Fitting an antibody to a bromodomain

A tryptophan on a short stretch of helix was the landmark of this site, its broad ring surrounded by the heavy-chain loops of an antibody Fv. It belonged to the target, a bromodomain-containing protein from Euteleostomi.

Target sequence: RSFSNRLSVSSTERTGGTVTPKRQEQLRFCARLLKEMLSKKHVAYAWPFYKPVDAKALGLHDYHDIIKHPMDLSTIKKKLDNRQYRDAQEFAADVRLMFSNCYKYNPPDHDAHLFQKFRQKAWNDCLKSL

Starting antibody: VH: QVQLQESGPGLVKPSETLSLTCTVSGFNDDTYADHWVRQAPGKGLEWLGVIYPMEVTEYNTPFTSRLTISVDTSKNQFSLKLSSVTAADTAVYYCARLVRFYGAHWGQGTLVTVSS VL: EIVLTQSPDFQSVTPKEKVTITCRASQSVGNYLHWYQQKPDQSPKLLIKLTKTQASGIPSRFSGSGSGTDFTLTINSLEAEDAATYYCQQRDDFPYTFGQGTKLEIK

Predicted starting complex, target first:
Amino acid sequence: RSFSNRLSVSSTERTGGTVTPKRQEQLRFCARLLKEMLSKKHVAYAWPFYKPVDAKALGLHDYHDIIKHPMDLSTIKKKLDNRQYRDAQEFAADVRLMFSNCYKYNPPDHDAHLFQKFRQKAWNDCLKSL
Amino acid sequence: QVQLQESGPGLVKPSETLSLTCTVSGFNDDTYADHWVRQAPGKGLEWLGVIYPMEVTEYNTPFTSRLTISVDTSKNQFSLKLSSVTAADTAVYYCARLVRFYGAHWGQGTLVTVSS
Amino acid sequence: EIVLTQSPDFQSVTPKEKVTITCRASQSVGNYLHWYQQKPDQSPKLLIKLTKTQASGIPSRFSGSGSGTDFTLTINSLEAEDAATYYCQQRDDFPYTFGQGTKLEIK
């Protein structure tokens, strides 16, 4: 069951480039989900995703050669707060991008452990309330 | 060149509180998890606890009533207090900082002896 | 709590030989198993993270394998500088725990 299936736009309407009341409700749900993901309950495995990767400070000299579209939870929060998502599918795409970046920079032979652990605990707990 | 340095008294009397500070230099990322690990003479490594962002802590079971880990972000320091110490708490104490998925930095360790 | 049992406790080996050290967990830890090297009077040094990923700057002769409850650190073509005590550590569940250590001596 995907995050975006629960946040689908209803059949009530789509406006040409504005956010409908139904999409606004779905985006408020995304904001609550993000607040839960950033809460103390999940900090032990979510903290690596809290802020943008500062490749220079971390000594990751090839990070931006490999990761063309960085994403993190604080950036997603700013985009939600600044109404830069038109619907829940755009929010879900950035969440997937954040996890995909982690997996891409840490190749599959690493078994993407933090991605799996974060997804399993945080998403199971939060997504069941969708 | 991230460096961690433990500091504090090398001798502590039984029943008193062991207090150590780890000072971090050469580091400018504000997202990390800070750990304390110890090693009794001739023995293996023992994880004591961690402090995460928002001051969330987890402590090893034998230490839950005696251990406090805290952070002072303005000084780039984190600290350990272990109360009611006995000779069994004699060990080399290491601080360590985990920086996201990409790095772990350890201090050199400091010996703390618990003796009358 | 998750107990990690290493084998052997001690091993004396000849340079250039292959060495294996095992770590068994009392319950599954997935792949959240790390290996450290500690030389006398030094702090521990991360060798292998997440079962098989070499830490930065670690020679290719060090490799890790396993999953779940059974893990192996392998040193291909042992060198004299590899004389140390090796520890596994799990970080799957609190409290984080270390194995008891394996001391390698080089002849």

All structures were computer models, and every effect on binding was predicted from them, not measured. Antibody residues carry H: or L: for the heavy or light chain, target residues have no prefix, and numbering is sequential along each chain. Each round was compared with the incumbent, the best design up to that point.

Round 1 put isoleucine in place of H:Thr31, and the modelled interaction got stronger. In CDR-H1, threonine had touched only Trp47, whereas isoleucine also reached Tyr50 and Lys51. A slightly larger, nonpolar branch probably suited the aromatic rings and the hydrocarbon stem of the lysine. This variant became the incumbent.

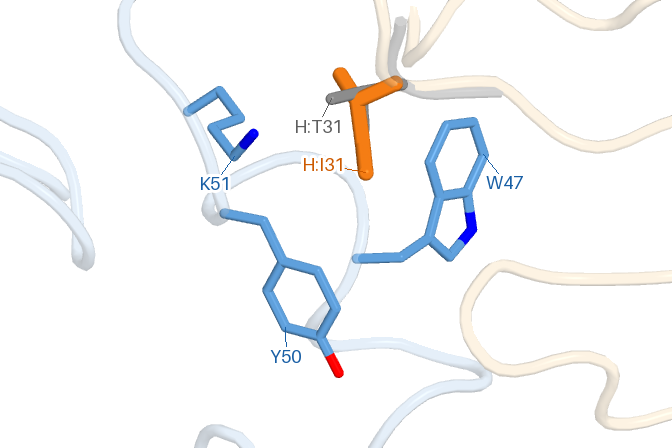
Isoleucine (orange) in place of H:Thr31 (gray), with target residues Trp47, Tyr50 and Lys51 (blue). Each close-up shows one of several predicted models, with close polar atoms joined by dashes; the description keeps to bonds found in a majority of the models.

Round 2 tried isoleucine in place of L:Phe94, which was predicted to be tolerated, without gain. The CDR-L3 ring had only grazed Ala44, and isoleucine found no lasting contact, so little seemed to depend on this side chain. Light-chain polar links to His113 and Asp109 also disappeared at no evident cost. The incumbent stayed.

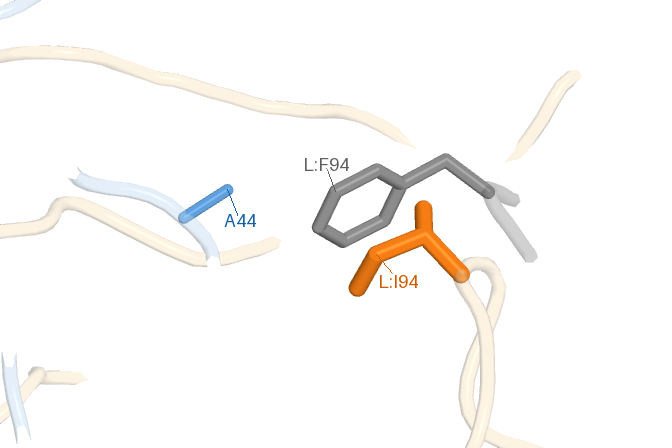
Isoleucine in place of L:Phe94, with target Ala44.

Round 3 combined leucine in place of H:Asp29, phenylalanine in place of H:Ile31 and phenylalanine in place of H:Tyr52. The set was computed to be highly unfavorable and was dropped. The original residues had together covered Val43, Ala44, Trp47, Tyr50, Lys51 and Leu58. The variant could not be placed reliably on the target, so neither a particular contact nor a single edit could be blamed.

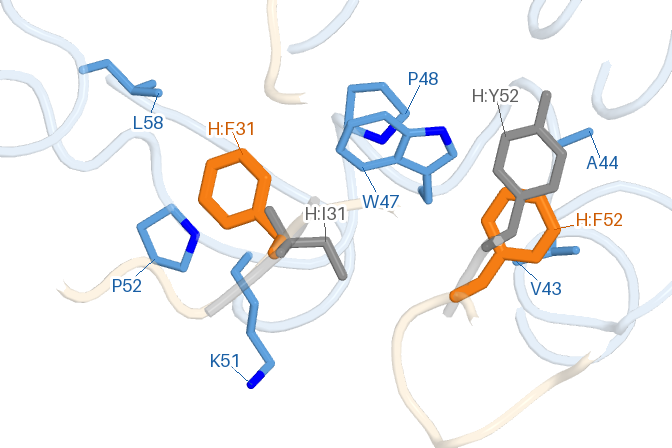
Phenylalanines in place of H:Ile31 and H:Tyr52, with target residues including Val43, Ala44, Trp47 and Lys51.

Round 4 brought aspartate in place of H:Met54, asparagine in place of L:Lys49 and glutamine in place of L:Leu50. The modelled interaction got weaker. Methionine in CDR-H2 had lain against Lys40, Val43 and Tyr50, none of which the short, charged aspartate held. The light-chain edits loosened contact with His110, while H:Phe101 changed partners and H:Pro53 left Val43. Lost nonpolar contact was a plausible cause, though the edits could not be separated, and none was kept.

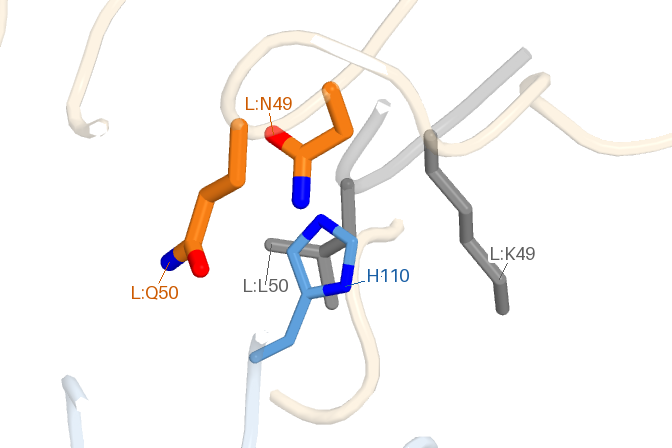
Glutamine in place of L:Leu50 and asparagine in place of L:Lys49, with target His110.

Round 5 introduced glutamine in place of H:Tyr32, tryptophan in place of H:Tyr102 and phenylalanine in place of L:Leu50, and the modelled interaction was essentially unchanged. Glutamine brushed Trp47 as tyrosine had. Tryptophan retained Leu58, Leu60 and Tyr105 and added a hydrogen bond to Asn106, while L:Phe50 met Asp111 instead of His110. Larger rings and an added bond brought no net benefit, and the incumbent remained.

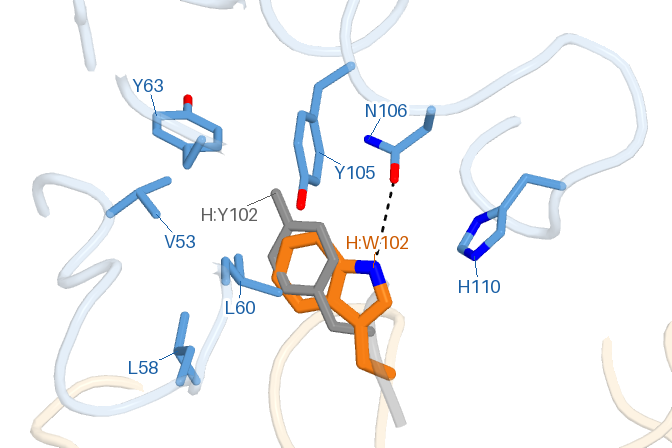
Tryptophan in place of H:Tyr102, with target residues including Leu58, Leu60, Tyr105 and Asn106.

In round 6, leucine in place of H:Met54 was predicted to be tolerated but did not displace the incumbent. Leucine kept Tyr50 and gave up Lys40 and Val43. Methionine's longer reach thus appeared dispensable, suggesting that round 4 had suffered from the new charge, the loss of Tyr50 or its light-chain edits.

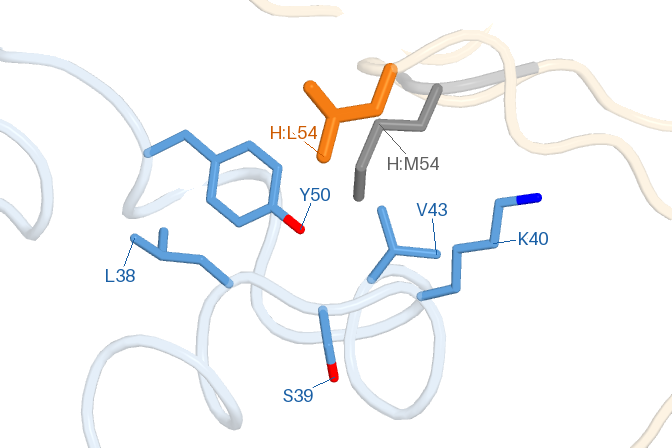
Leucine in place of H:Met54, with target residues including Lys40, Val43 and Tyr50.

Round 7 tested leucine in place of H:Phe101, an edit computed to be unfavorable. The CDR-H3 ring had nestled among Pro48, Phe49, Cys102 and Leu114, but leucine reached only Pro48. Being hydrophobic was apparently not enough, and the recess seemed to need the ring's size or flat shape. Phenylalanine stayed.

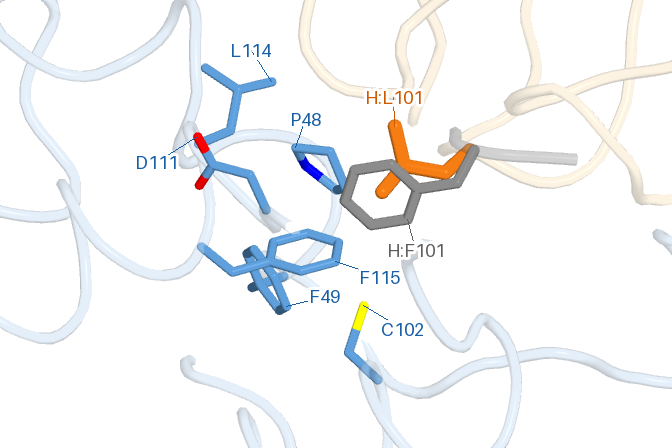
Leucine in place of H:Phe101, with target residues including Pro48, Phe49, Cys102 and Leu114.

Round 8 joined serine in place of H:Tyr102, serine in place of L:Tyr32 and glutamate in place of L:Asp92. Together they were predicted to be advantageous, and all were carried forward. Their own contacts did not explain why. H:Ser102 let go of Leu58, Leu60 and Tyr105, and L:Ser32 lost hydrogen bonds to the backbone of His113 and Leu114. L:Glu92 preserved the hydrogen bonds to His113 and Lys117 but not the salt bridge to the latter.

Elsewhere, H:Asp30 lost its salt bridge to Lys51, H:Leu98 and H:Arg100 settled against Trp47, and H:Phe101 traded Pro48 and Phe49 for Val53. Removing bulk may have let CDR-H3 seat differently, but no individual edit could take the credit.

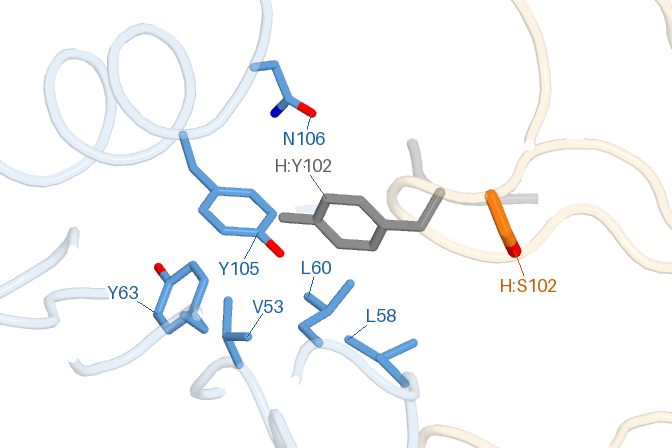
Serine in place of H:Tyr102, with target residues including Val53, Leu58, Leu60 and Tyr105.

With glycine in place of H:Arg100 in round 9, the modelled interaction got much weaker. Arginine had rested along Trp47 and Pro48 and hydrogen-bonded to the backbone of Pro48, Lys51 and Pro52. Glycine made only glancing contact, and the antibody shifted on the target. Arginine's tip is well suited to backbone carbonyl oxygens, so it had probably anchored the loop. The edit was discarded.

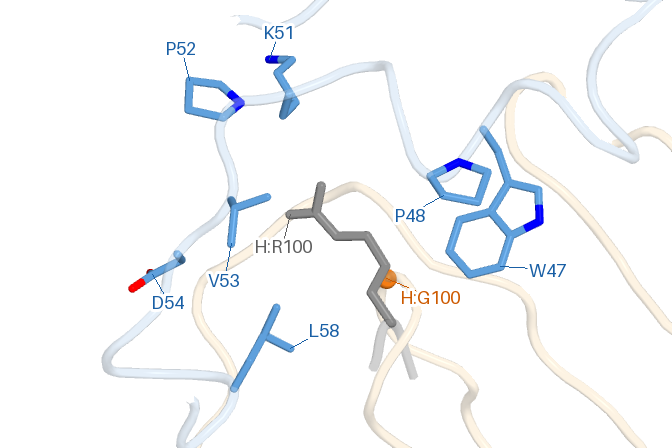
Glycine in place of H:Arg100, with target residues including Trp47, Pro48, Lys51 and Pro52.

Round 10 put proline in place of H:Arg100. It was predicted to be damaging, though less so than glycine. Proline leaned on Trp47, Pro48 and Leu58 but formed none of the hydrogen bonds. Its rigid, nonpolar ring may have replaced part of arginine's contribution. The incumbent stood.

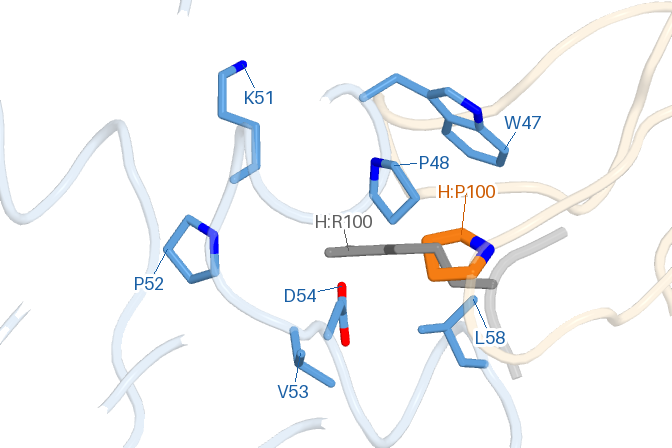
Proline in place of H:Arg100, with target residues including Trp47, Pro48 and Leu58.

In round 11, phenylalanine in place of H:Ile31 was computed to be strongly unfavorable and was set aside. The ring still met Tyr50 and Lys51 but lost Trp47, which both threonine and isoleucine had touched. The space seemed to suit a compact, branched residue. This edit alone might have accounted for round 3, although that did not clear its companions.

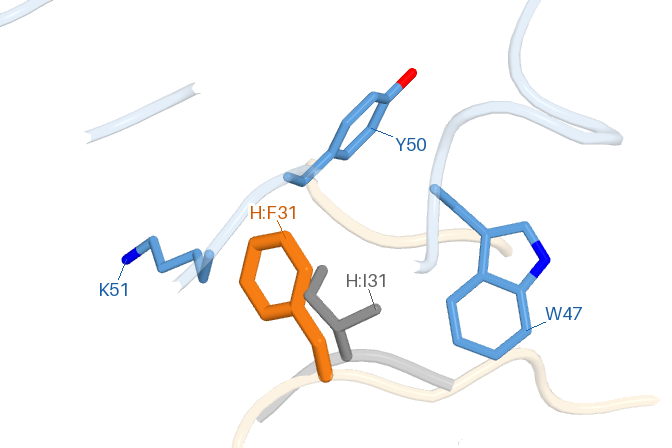
Phenylalanine in place of H:Ile31, with target Trp47, Tyr50 and Lys51.

Round 12 combined serine in place of H:Pro53, phenylalanine in place of H:Met54 and methionine in place of H:Arg100. The modelled interaction got far weaker, leaving the incumbent unchanged. No trustworthy arrangement of the complex emerged, so the new contacts were unknown. Methionine's inability to donate arginine's hydrogen bonds was one suspect, and removal of the proline that had fitted against Val43, Trp47 and Tyr50 was another.

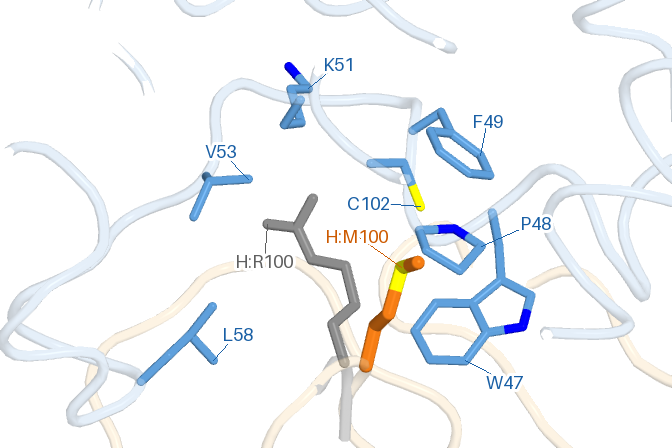
Methionine in place of H:Arg100, with target residues including Trp47, Pro48 and Lys51.

Isoleucine in place of H:Tyr52, in round 13, was predicted to be severely damaging. Tyrosine had spanned Val43, Ala44 and Trp47, whereas isoleucine met Trp47 and Tyr50. In addition, H:Ile31 lost Trp47 and H:Pro53 lost Tyr50. The broad ring probably both covered the helical surface and held its neighbors in position, and it was retained.

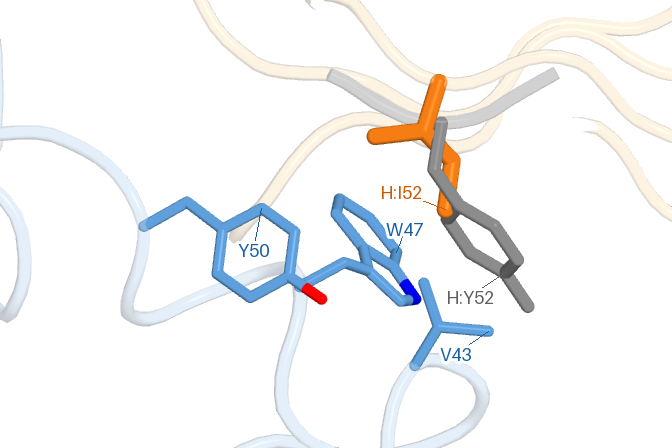
Isoleucine in place of H:Tyr52, with the old antibody overlaid on the new pose beside target Val43, Trp47 and Tyr50.

Round 14 tried histidine in place of H:Leu98, and the edit was computed to be favorable. Histidine preserved leucine's contact with Trp47 and added a hydrogen bond to Asp111. Its small, polar ring likely suited a CDR-H3 position lying between an aromatic side chain and a carboxylate. This variant became the incumbent.

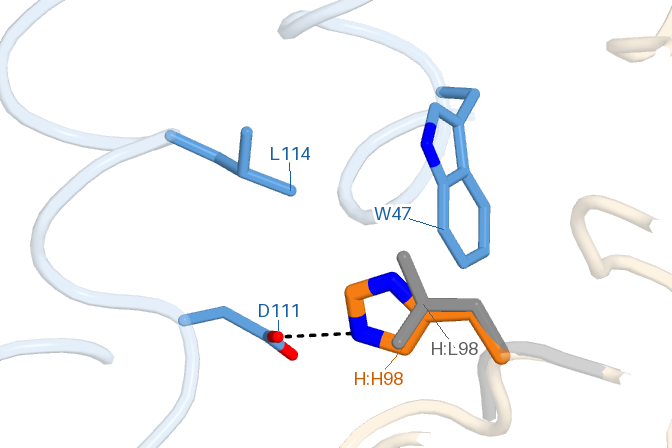
Histidine in place of H:Leu98, with target Trp47, Asp111 and Leu114.

Round 15 put tryptophan in place of H:Arg100, and the modelled interaction got much weaker. Tryptophan kept Trp47 and Pro48 and extended to Phe49, Cys102 and Asp111, but the backbone hydrogen bonds vanished. H:Ile31 also left Tyr50, and H:Met54 left Lys40 and Val43. Wider contact apparently could not repay the lost bonds and disturbed neighbors, so arginine stayed.

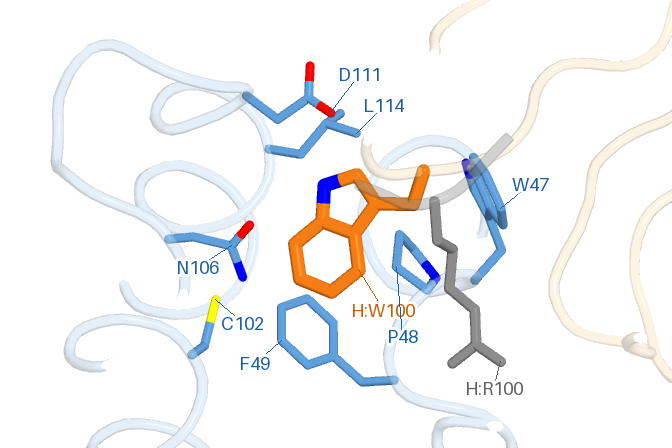
Tryptophan in place of H:Arg100, with target residues including Trp47, Pro48, Phe49, Cys102 and Asp111.

The best design overall was that of round 14, with a confidently modelled interface and a predicted interaction far stronger than at the start. It carried H:Ile31, H:His98, H:Ser102, L:Ser32 and L:Glu92.

Final antibody: VH: QVQLQESGPGLVKPSETLSLTCTVSGFNDDIYADHWVRQAPGKGLEWLGVIYPMEVTEYNTPFTSRLTISVDTSKNQFSLKLSSVTAADTAVYYCARHVRFSGAHWGQGTLVTVSS VL: EIVLTQSPDFQSVTPKEKVTITCRASQSVGNSLHWYQQKPDQSPKLLIKLTKTQASGIPSRFSGSGSGTDFTLTINSLEAEDAATYYCQQREDFPYTFGQGTKLEIK

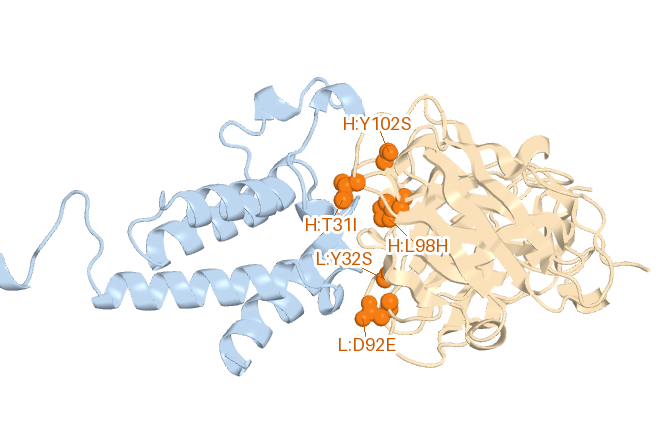
The whole final complex, with the target pale blue, the antibody pale orange and side chains that differ from the start as orange spheres.

The predictions favored a binder that enclosed Trp47 with closely fitting side chains: a compact nonpolar branch at H:31, a tyrosine ring at H:52, and a histidine at H:98 that also bonded to Asp111. They favored arginine at H:100 to engage the target backbone, and phenylalanine at H:101, which finally lay among Val53, Leu58, Leu60, Tyr105 and Asn106. H:54 and L:94 each accepted another hydrophobic residue, while serines at H:102 and L:32 were supported only as a set with L:Glu92. The edits to avoid, by these predictions, were a bulky ring at H:31, aliphatic substitutes for the rings at H:52 and H:101, and any replacement that gave up the hydrogen bonds of H:Arg100.